Mutations in a minibinder against an SRPBCC family protein

The target was an SRPBCC family protein from Actinomycetota.

Target sequence: MRLLPRVVGGGWPVVIELGREMPGPPDVVWRLITDWENQDDWMLEASDFTVTSEQREGAGVEAEATITIGGIRTRDRVRVVGWEPERKLVIRHEGWVSGTGEILLARRDDGSTYMYWREELSPPLGVLGAIGLSALEPLMRRIFVRDLRVLEGLVRAAAAP

Starting binder sequence: LSLEELRRLFEEMIRKYREYMELVDAGVDDVPEVSRYFAEFFRAYENFVDYLRRYLAEEAAAQ

In silico complex, binder last:
Amino acid sequence: MRLLPRVVGGGWPVVIELGREMPGPPDVVWRLITDWENQDDWMLEASDFTVTSEQREGAGVEAEATITIGGIRTRDRVRVVGWEPERKLVIRHEGWVSGTGEILLARRDDGSTYMYWREELSPPLGVLGAIGLSALEPLMRRIFVRDLRVLEGLVRAAAAP
Amino acid sequence: LSLEELRRLFEEMIRKYREYMELVDAGVDDVPEVSRYFAEFFRAYENFVDYLRRYLAEEAAAQ
């Protein structure tokens, strides 16, 4: 009988990987996912997204956002560490949970976009020691699936004639 | 502070975890509902951890 979720200690990250076809070209998807102050249009768990760097594009962009998950409210710091326009966005998270998020965009033959999203997350000391990311992972996965569903709607609207 | 109460809080935390995981294992994907169950588990977790810290501190002081 499993009494508690397994604690991820010292380097065993939780990985969430998702893929979704987006009904628009990569430049439309890219514009939406890099519109920093409007990220909460599709990332419904986020609010008060604020760019803190002078730079607004490219590796080196820094921002903060309030993230609310399962009754836990935290201020997350993010930094763009990878930037290939219309192809690849890599973000480092330094908040309640640390980790790396990666988004890849691939143009499909019909002009639409396949979006791949990978989050590799490690718990901070003390906060998730007894909970473990395995307890949180099913909720985070459901939240991210919803985010992609909302983003799909925004892409469809932005790509419509 | 008592071992009996510490044990009760632990058992409450485990009960709430199982309720949350039953929803997850059943495939429920309604984010507000799954979030509510997780939040109840997390509150029980916080109650247990807070009591445990106090219990251990009082045991150390009594040594």
């Amino acid at each position: 009988m499993r009494l508690l979720p397994r604690v991820v200690g010292g380097g065993w990250p939780v990985v969430i990987e998702l893929g979704r076809e987006m009904p628009g070209p990569p430049d439309v998807v890219w514009r939406l996912i890099t519109d920093w102050e409007n990220q909460d249009d599709w990332m419904l768990e986020a609010s008060d997204f604020t760019v803190t760097s002078e730079q607004r594009e490219g590796a080196g962009v820094e921002a903060e956002a309030t993230i609310t998950i399962g009754g836990i409210r935290t201020r997350d710091r993010v930094r763009v560490v990878g930037w290939e326009p219309e192809r690849k966005l890599v973000i480092r998270h330094e908040g309640w949970v640390s980790g790396t998020g990666e988004i890849l965009l691939a143009r499909r033959d019909d002009g639409s976009t396949y979006m791949y999203w990978r989050e590799e997350l490690s718990p901070p000391l003390g906060v998730l020691g007894a909970i473990g990311l395995s307890a949180l992972e099913p909720l985070m996965r459901r939240i991210f699936v919803r985010d992609l569903r909302v983003l799909e709607g925004l892409v469809r609207a932005a790509a419509a004639p | 502070l008592s071992l009996e109460e510490l044990r009760r809080l632990f058992e409450e935390m485990i009960r709430k975890y199982r309720e949350y995981m039953e929803l997850v294992d059943a495939g429920v994907d309604d984010v507000p509902e799954v979030s509510r169950y997780f939040a109840e588990f997390f509150r029980a977790y916080e109650n247990f951890v807070d009591y445990l810290r106090r219990y251990l501190a009082e045991e150390a002081a009594a040594q």

All structures and binding outcomes described here were predicted by computation, and none was measured in an assay.

1. With V28G and Y45R, the binder was predicted to bind far more weakly than the starting design, which remained the template. The backbone of binder loop residue Val28 had hydrogen-bonded to target Arg142, while Tyr45, in the binder's second helix, had grazed target Gly129 and Ile131. The variant could not be placed reliably. Glycine may have loosened the loop, or arginine may have suited its nonpolar surroundings poorly.

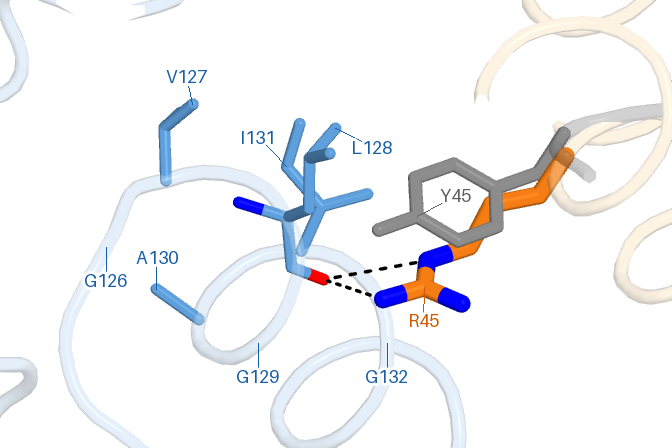
Y45R near target Leu128, Gly129 and Ile131, with the old side chain gray, the new one orange and target residues blue. In every panel, a dashed line is a polar contact in that particular model; some don't hold up in repeat predictions, and the text doesn't count them.

2. D29Q and V34K were also predicted to bind far more weakly, and were discarded. Binder Asp29, in the loop, had brushed target Arg142, and Val34, in the second helix, had packed against target Leu139 and Arg142. No dependable bound structure emerged. Removing a negative charge and adding a positive one near an arginine could both be unfavorable.

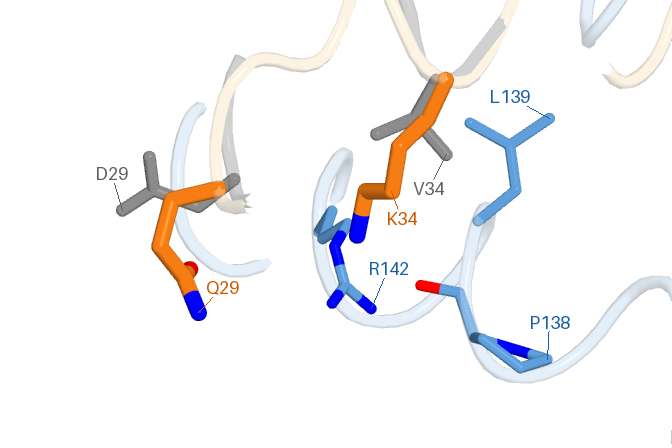
V34K and D29Q, with the variant laid onto the earlier design's pose, beside target Pro138, Leu139 and Arg142.

3. R53L was predicted to bind more tightly and became the template. Arg53, late in the binder's second helix, had made no lasting target contact, whereas leucine lightly touched target Leu128. Binder Tyr20 also gained a hydrogen bond to the backbone of target Leu139. A nonpolar side chain plausibly suited this hydrophobic edge better than a charged one.

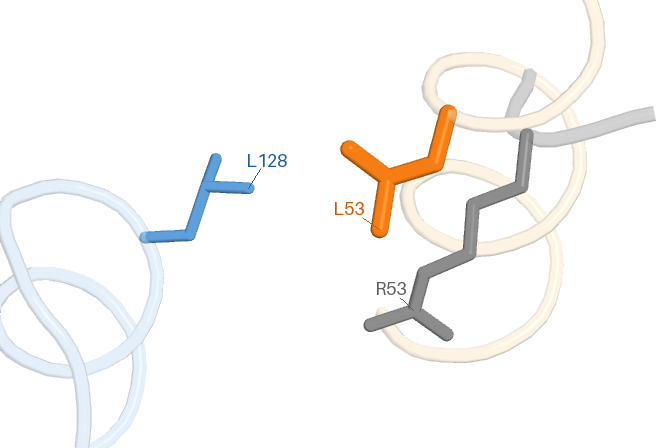
R53L beside target Leu128.

4. Adding E46I gave a design predicted to bind more tightly again, and it was carried forward. Neither glutamate nor isoleucine at this second-helix position touched the target consistently, so the contacts did not explain the gain.

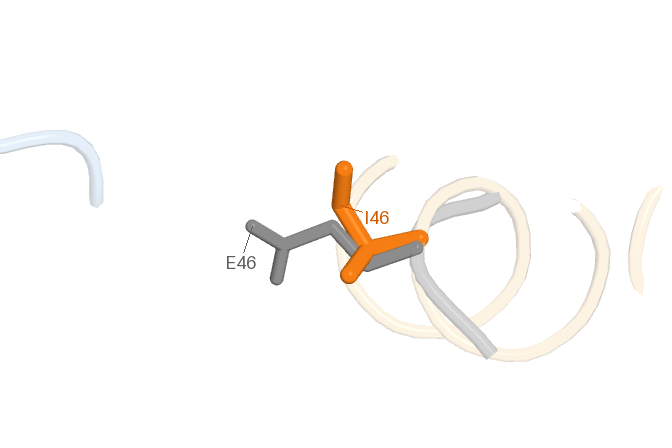
E46I, with no target residue close enough to be drawn.

5. The pair V28Y and A39G was predicted to bind more weakly and was dropped. Binder Tyr28 kept the backbone hydrogen bond to target Arg142. In the second helix, Ala39 had skimmed target Gly70 and Gly71, while Gly39 skimmed Gly70 and Ile72. Neighboring binder Phe38 lost its packing on Gly70. Glycine may have unsettled the helix, although the two mutations were not separated.

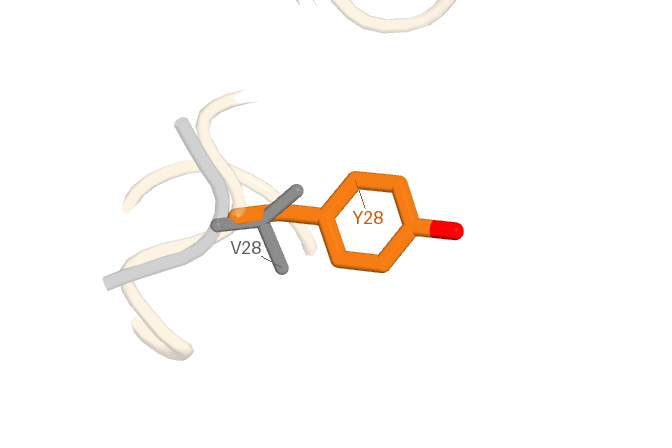
V28Y, with no target residue near enough to be shown.

6. Y17I was predicted to bind about as tightly as the template, which was retained. In the binder's first helix, Tyr17 had rested on target Leu3, and isoleucine rested on target Met1 instead. Binder Met21 also reached Met1, and binder Phe42 reached target Trp96. The new contacts may simply have offset the one lost.

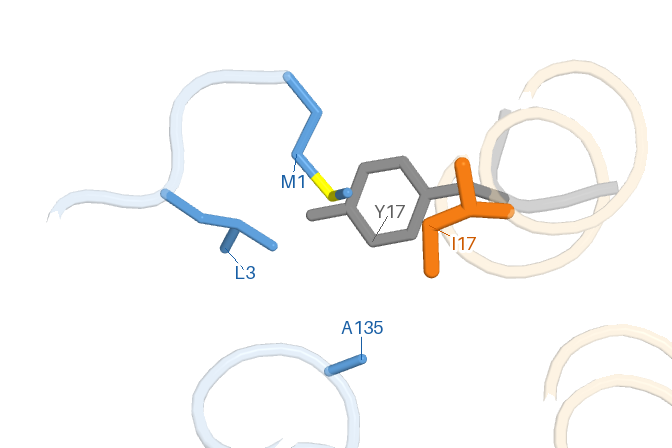
Y17I with target Met1, Leu3 and Ala135.

7. The V34F variant was predicted to bind far more weakly and was set aside. Phenylalanine packed against target Leu139 and Arg142, as valine had, but binder Val24 lost its backbone hydrogen bond to Arg142. The larger ring probably crowded that arginine. Together with step 2, this suggested that position 34 favored a compact nonpolar residue.

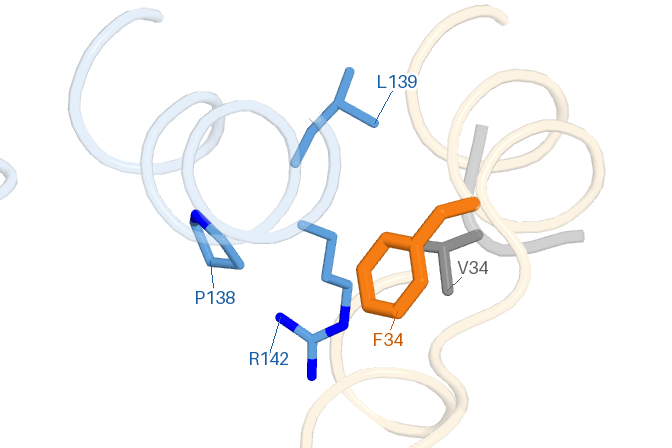
V34F against target Pro138, Leu139 and Arg142.

8. Y45H, too, was predicted to bind far more weakly and was not kept. In the current template, binder Tyr45 hydrogen-bonded to the backbone of target Leu128; with histidine, the binder's position on the target became uncertain. The smaller, more polar ring may have matched this nonpolar patch poorly, as arginine may have in step 1.

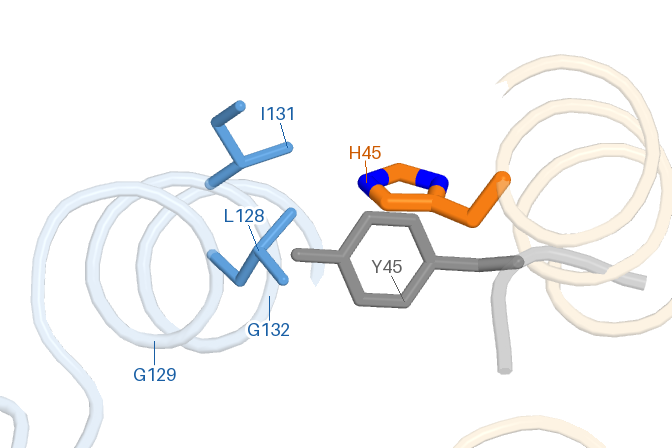
Y45H near target Leu128, Gly129, Ile131 and Gly132.

9. F42G with Y45F left predicted binding essentially unchanged, and the template stood. Glycine gave up the packing of binder Phe42 on target Ile72. Phe45, lacking a hydroxyl, lost the hydrogen bond to target Leu128 and only grazed that residue. The bond was evidently dispensable, suggesting that histidine's drawback lay in its polarity or shape. Opposing effects of the two mutations could also have canceled.

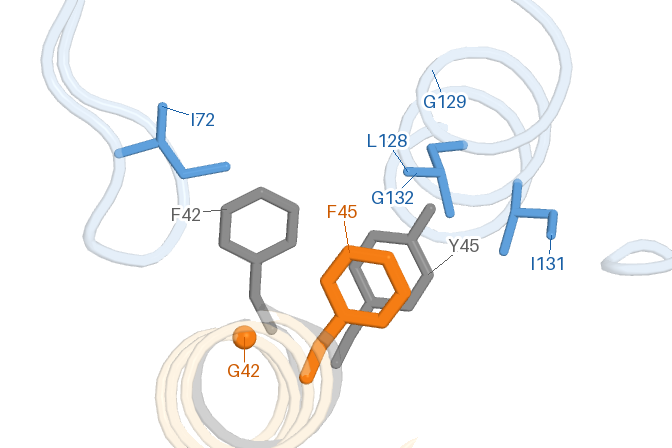
Y45F and F42G with target Ile72, Leu128 and Ile131.

10. With S35K, the binder was predicted to bind far more weakly, so serine stayed. Ser35, in the binder's second helix, had sat against target Leu139, and the lysine variant yielded no trustworthy placement. A long, charged side chain probably could not be accommodated against this hydrophobic surface.

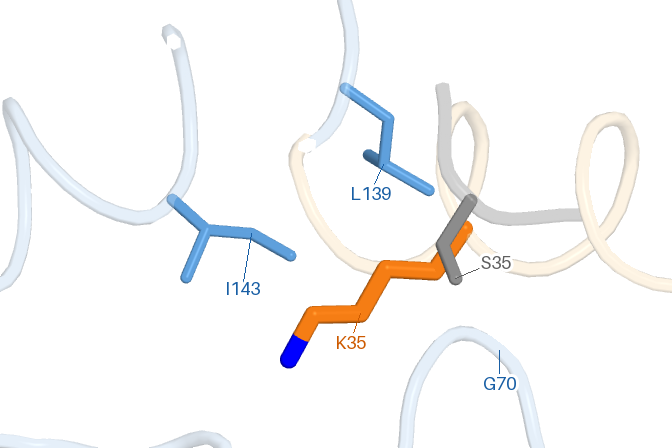
S35K among target Gly70, Leu139 and Ile143.

11. F38Y was predicted to bind far more weakly and was rejected. Binder Phe38, in the second helix, had nestled among target Gly70, Ile72, Ala135, Leu136 and Leu139. Tyrosine formed a hydrogen bond to the backbone of target Gly132 but lost its packing on Gly70 and Ile72. The bond apparently did not repay the cost of fitting a hydroxyl into this nonpolar site.

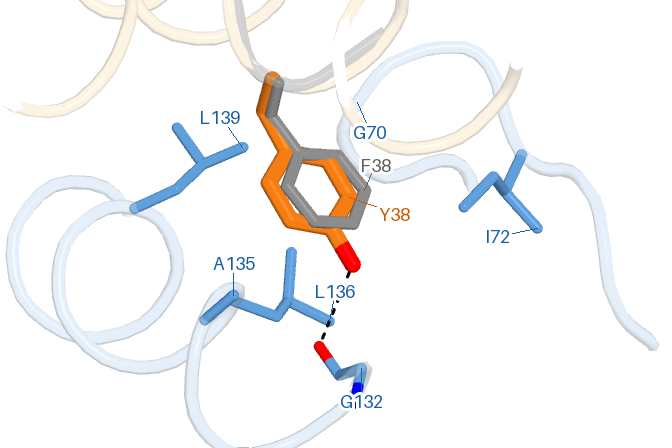
F38Y among target Gly70, Ile72, Gly132, Ala135, Leu136 and Leu139.

12. E22A and Y45F together were predicted to bind more tightly, and both entered the template. Position 22, in the binder's first helix, had no persistent target contact before or after. Binder Phe45 traded tyrosine's hydrogen bond for light contact with target Leu128 and Ile131. A wholly nonpolar ring may have suited those neighbors, and alanine may have stabilized its helix, but neither mutation was tested alone.

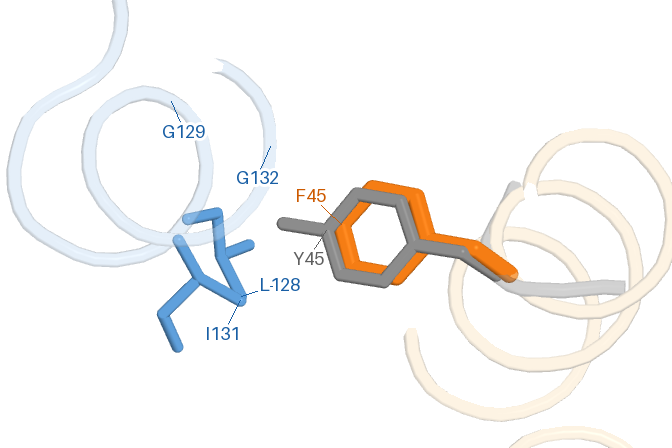
Y45F beside target Leu128, Gly129, Ile131 and Gly132.

13. On this new template, F38Y was predicted to bind more weakly and was again discarded. Binder Tyr38 bonded to the backbone of target Gly132 and lost Ile72 as before, but kept its packing on Gly70, while binder Phe45 settled onto target Leu128. These contacts may have softened the penalty relative to step 11.

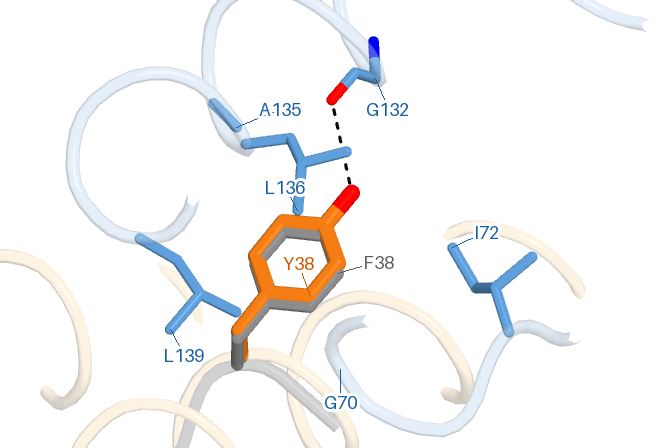
F38Y with target Gly70, Ile72, Gly132, Ala135, Leu136 and Leu139.

14. The combination of M21R and F42G was predicted to bind more weakly, leaving the template unchanged. Met21, in the binder's first helix, had no regular target contact, and arginine merely brushed target Pro138. Gly42 again forfeited the packing on target Ile72. Either that loss or the added positive charge could have been responsible.

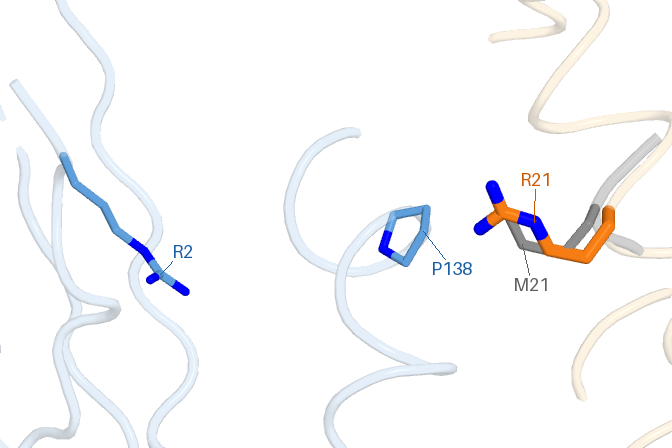
M21R near target Arg2 and Pro138.

15. Paired instead with L6A, F42G was likewise predicted to bind more weakly, and neither mutation was adopted. Position 6, early in the binder's first helix, had no stable target contact with either side chain. Target Ile72 lost its packing against both binder position 42 and binder Phe38. Steps 14 and 15 thus hinted that Phe42 helped, although F42G was never isolated and its pairing in step 9 was neutral.

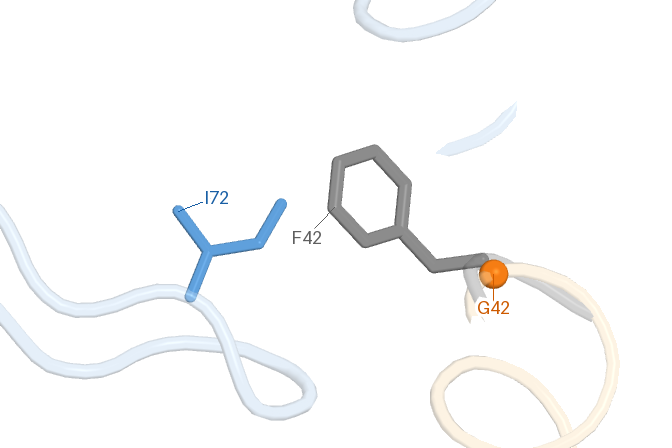
F42G beside target Ile72.

16. V24W was predicted to bind far more weakly and was not retained. Val24, in the binder's first helix, had packed on target Pro138 and hydrogen-bonded through its backbone to target Arg142. Tryptophan lay against Pro138, Leu139 and Arg142, binder Asp29 gained packing and a salt bridge with Arg142, and binder Ser35 reached target Gly70. However, the backbone bonds from binder positions 24 and 28 to Arg142 disappeared, as did the packing of binder Val31 on target Arg142 and Arg146. The bulky ring probably displaced Arg142 from a more favorable arrangement.

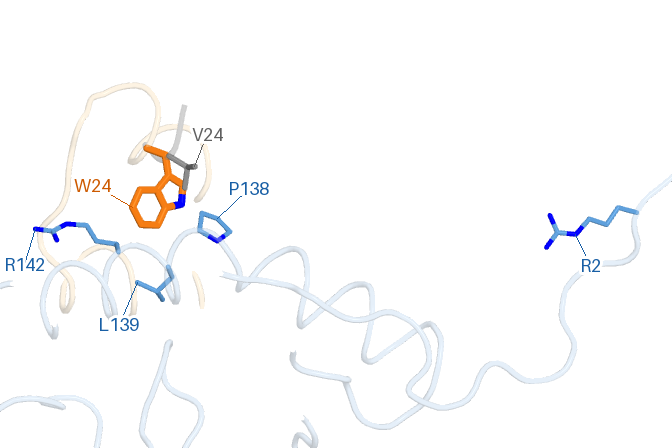
V24W with target Arg2, Pro138, Leu139 and Arg142.

The best design was that of step 12, carrying E22A, Y45F, E46I and R53L. It was predicted to bind far more tightly than the starting design, and its interface was modelled with confidence.

Final binder sequence: LSLEELRRLFEEMIRKYREYMALVDAGVDDVPEVSRYFAEFFRAFINFVDYLLRYLAEEAAAQ

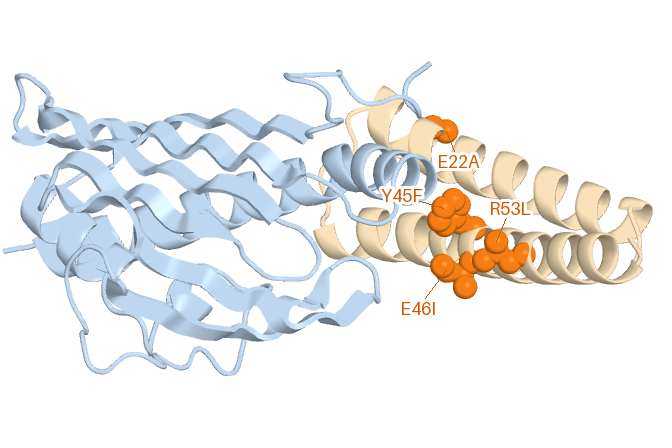
The final complex, with the target pale blue, the binder pale orange and side chains that differ from the start as orange spheres.

The predictions favored a largely nonpolar binder face centered on Phe38, which packed into the target site lined by Gly70, Ile72, Ala135, Leu136 and Leu139. Beside it, binder Phe41 covered Ala135, Phe42 covered Ile72, and the small Ser35 fitted against Leu139. Binder Tyr20 hydrogen-bonded to the backbone of Ala135 and Leu139. Around target Arg142, the favored arrangement had compact valines at binder positions 24, 31 and 34, with backbone hydrogen bonds from positions 24 and 28. Near target Leu128, it had nonpolar residues: Phe45, Val49 and Leu53. Position 17 tolerated tyrosine or isoleucine, and Ile46 helped for reasons the contacts did not reveal.

The predictions argued against bulky rings at binder positions 24 and 34, a hydroxyl on the ring at 38, lysine at 35 and histidine at 45. Less certainly, because they came with other mutations, they also disfavored positive charge at 21, 34 and 45 and glycine at 28, 39 and 42.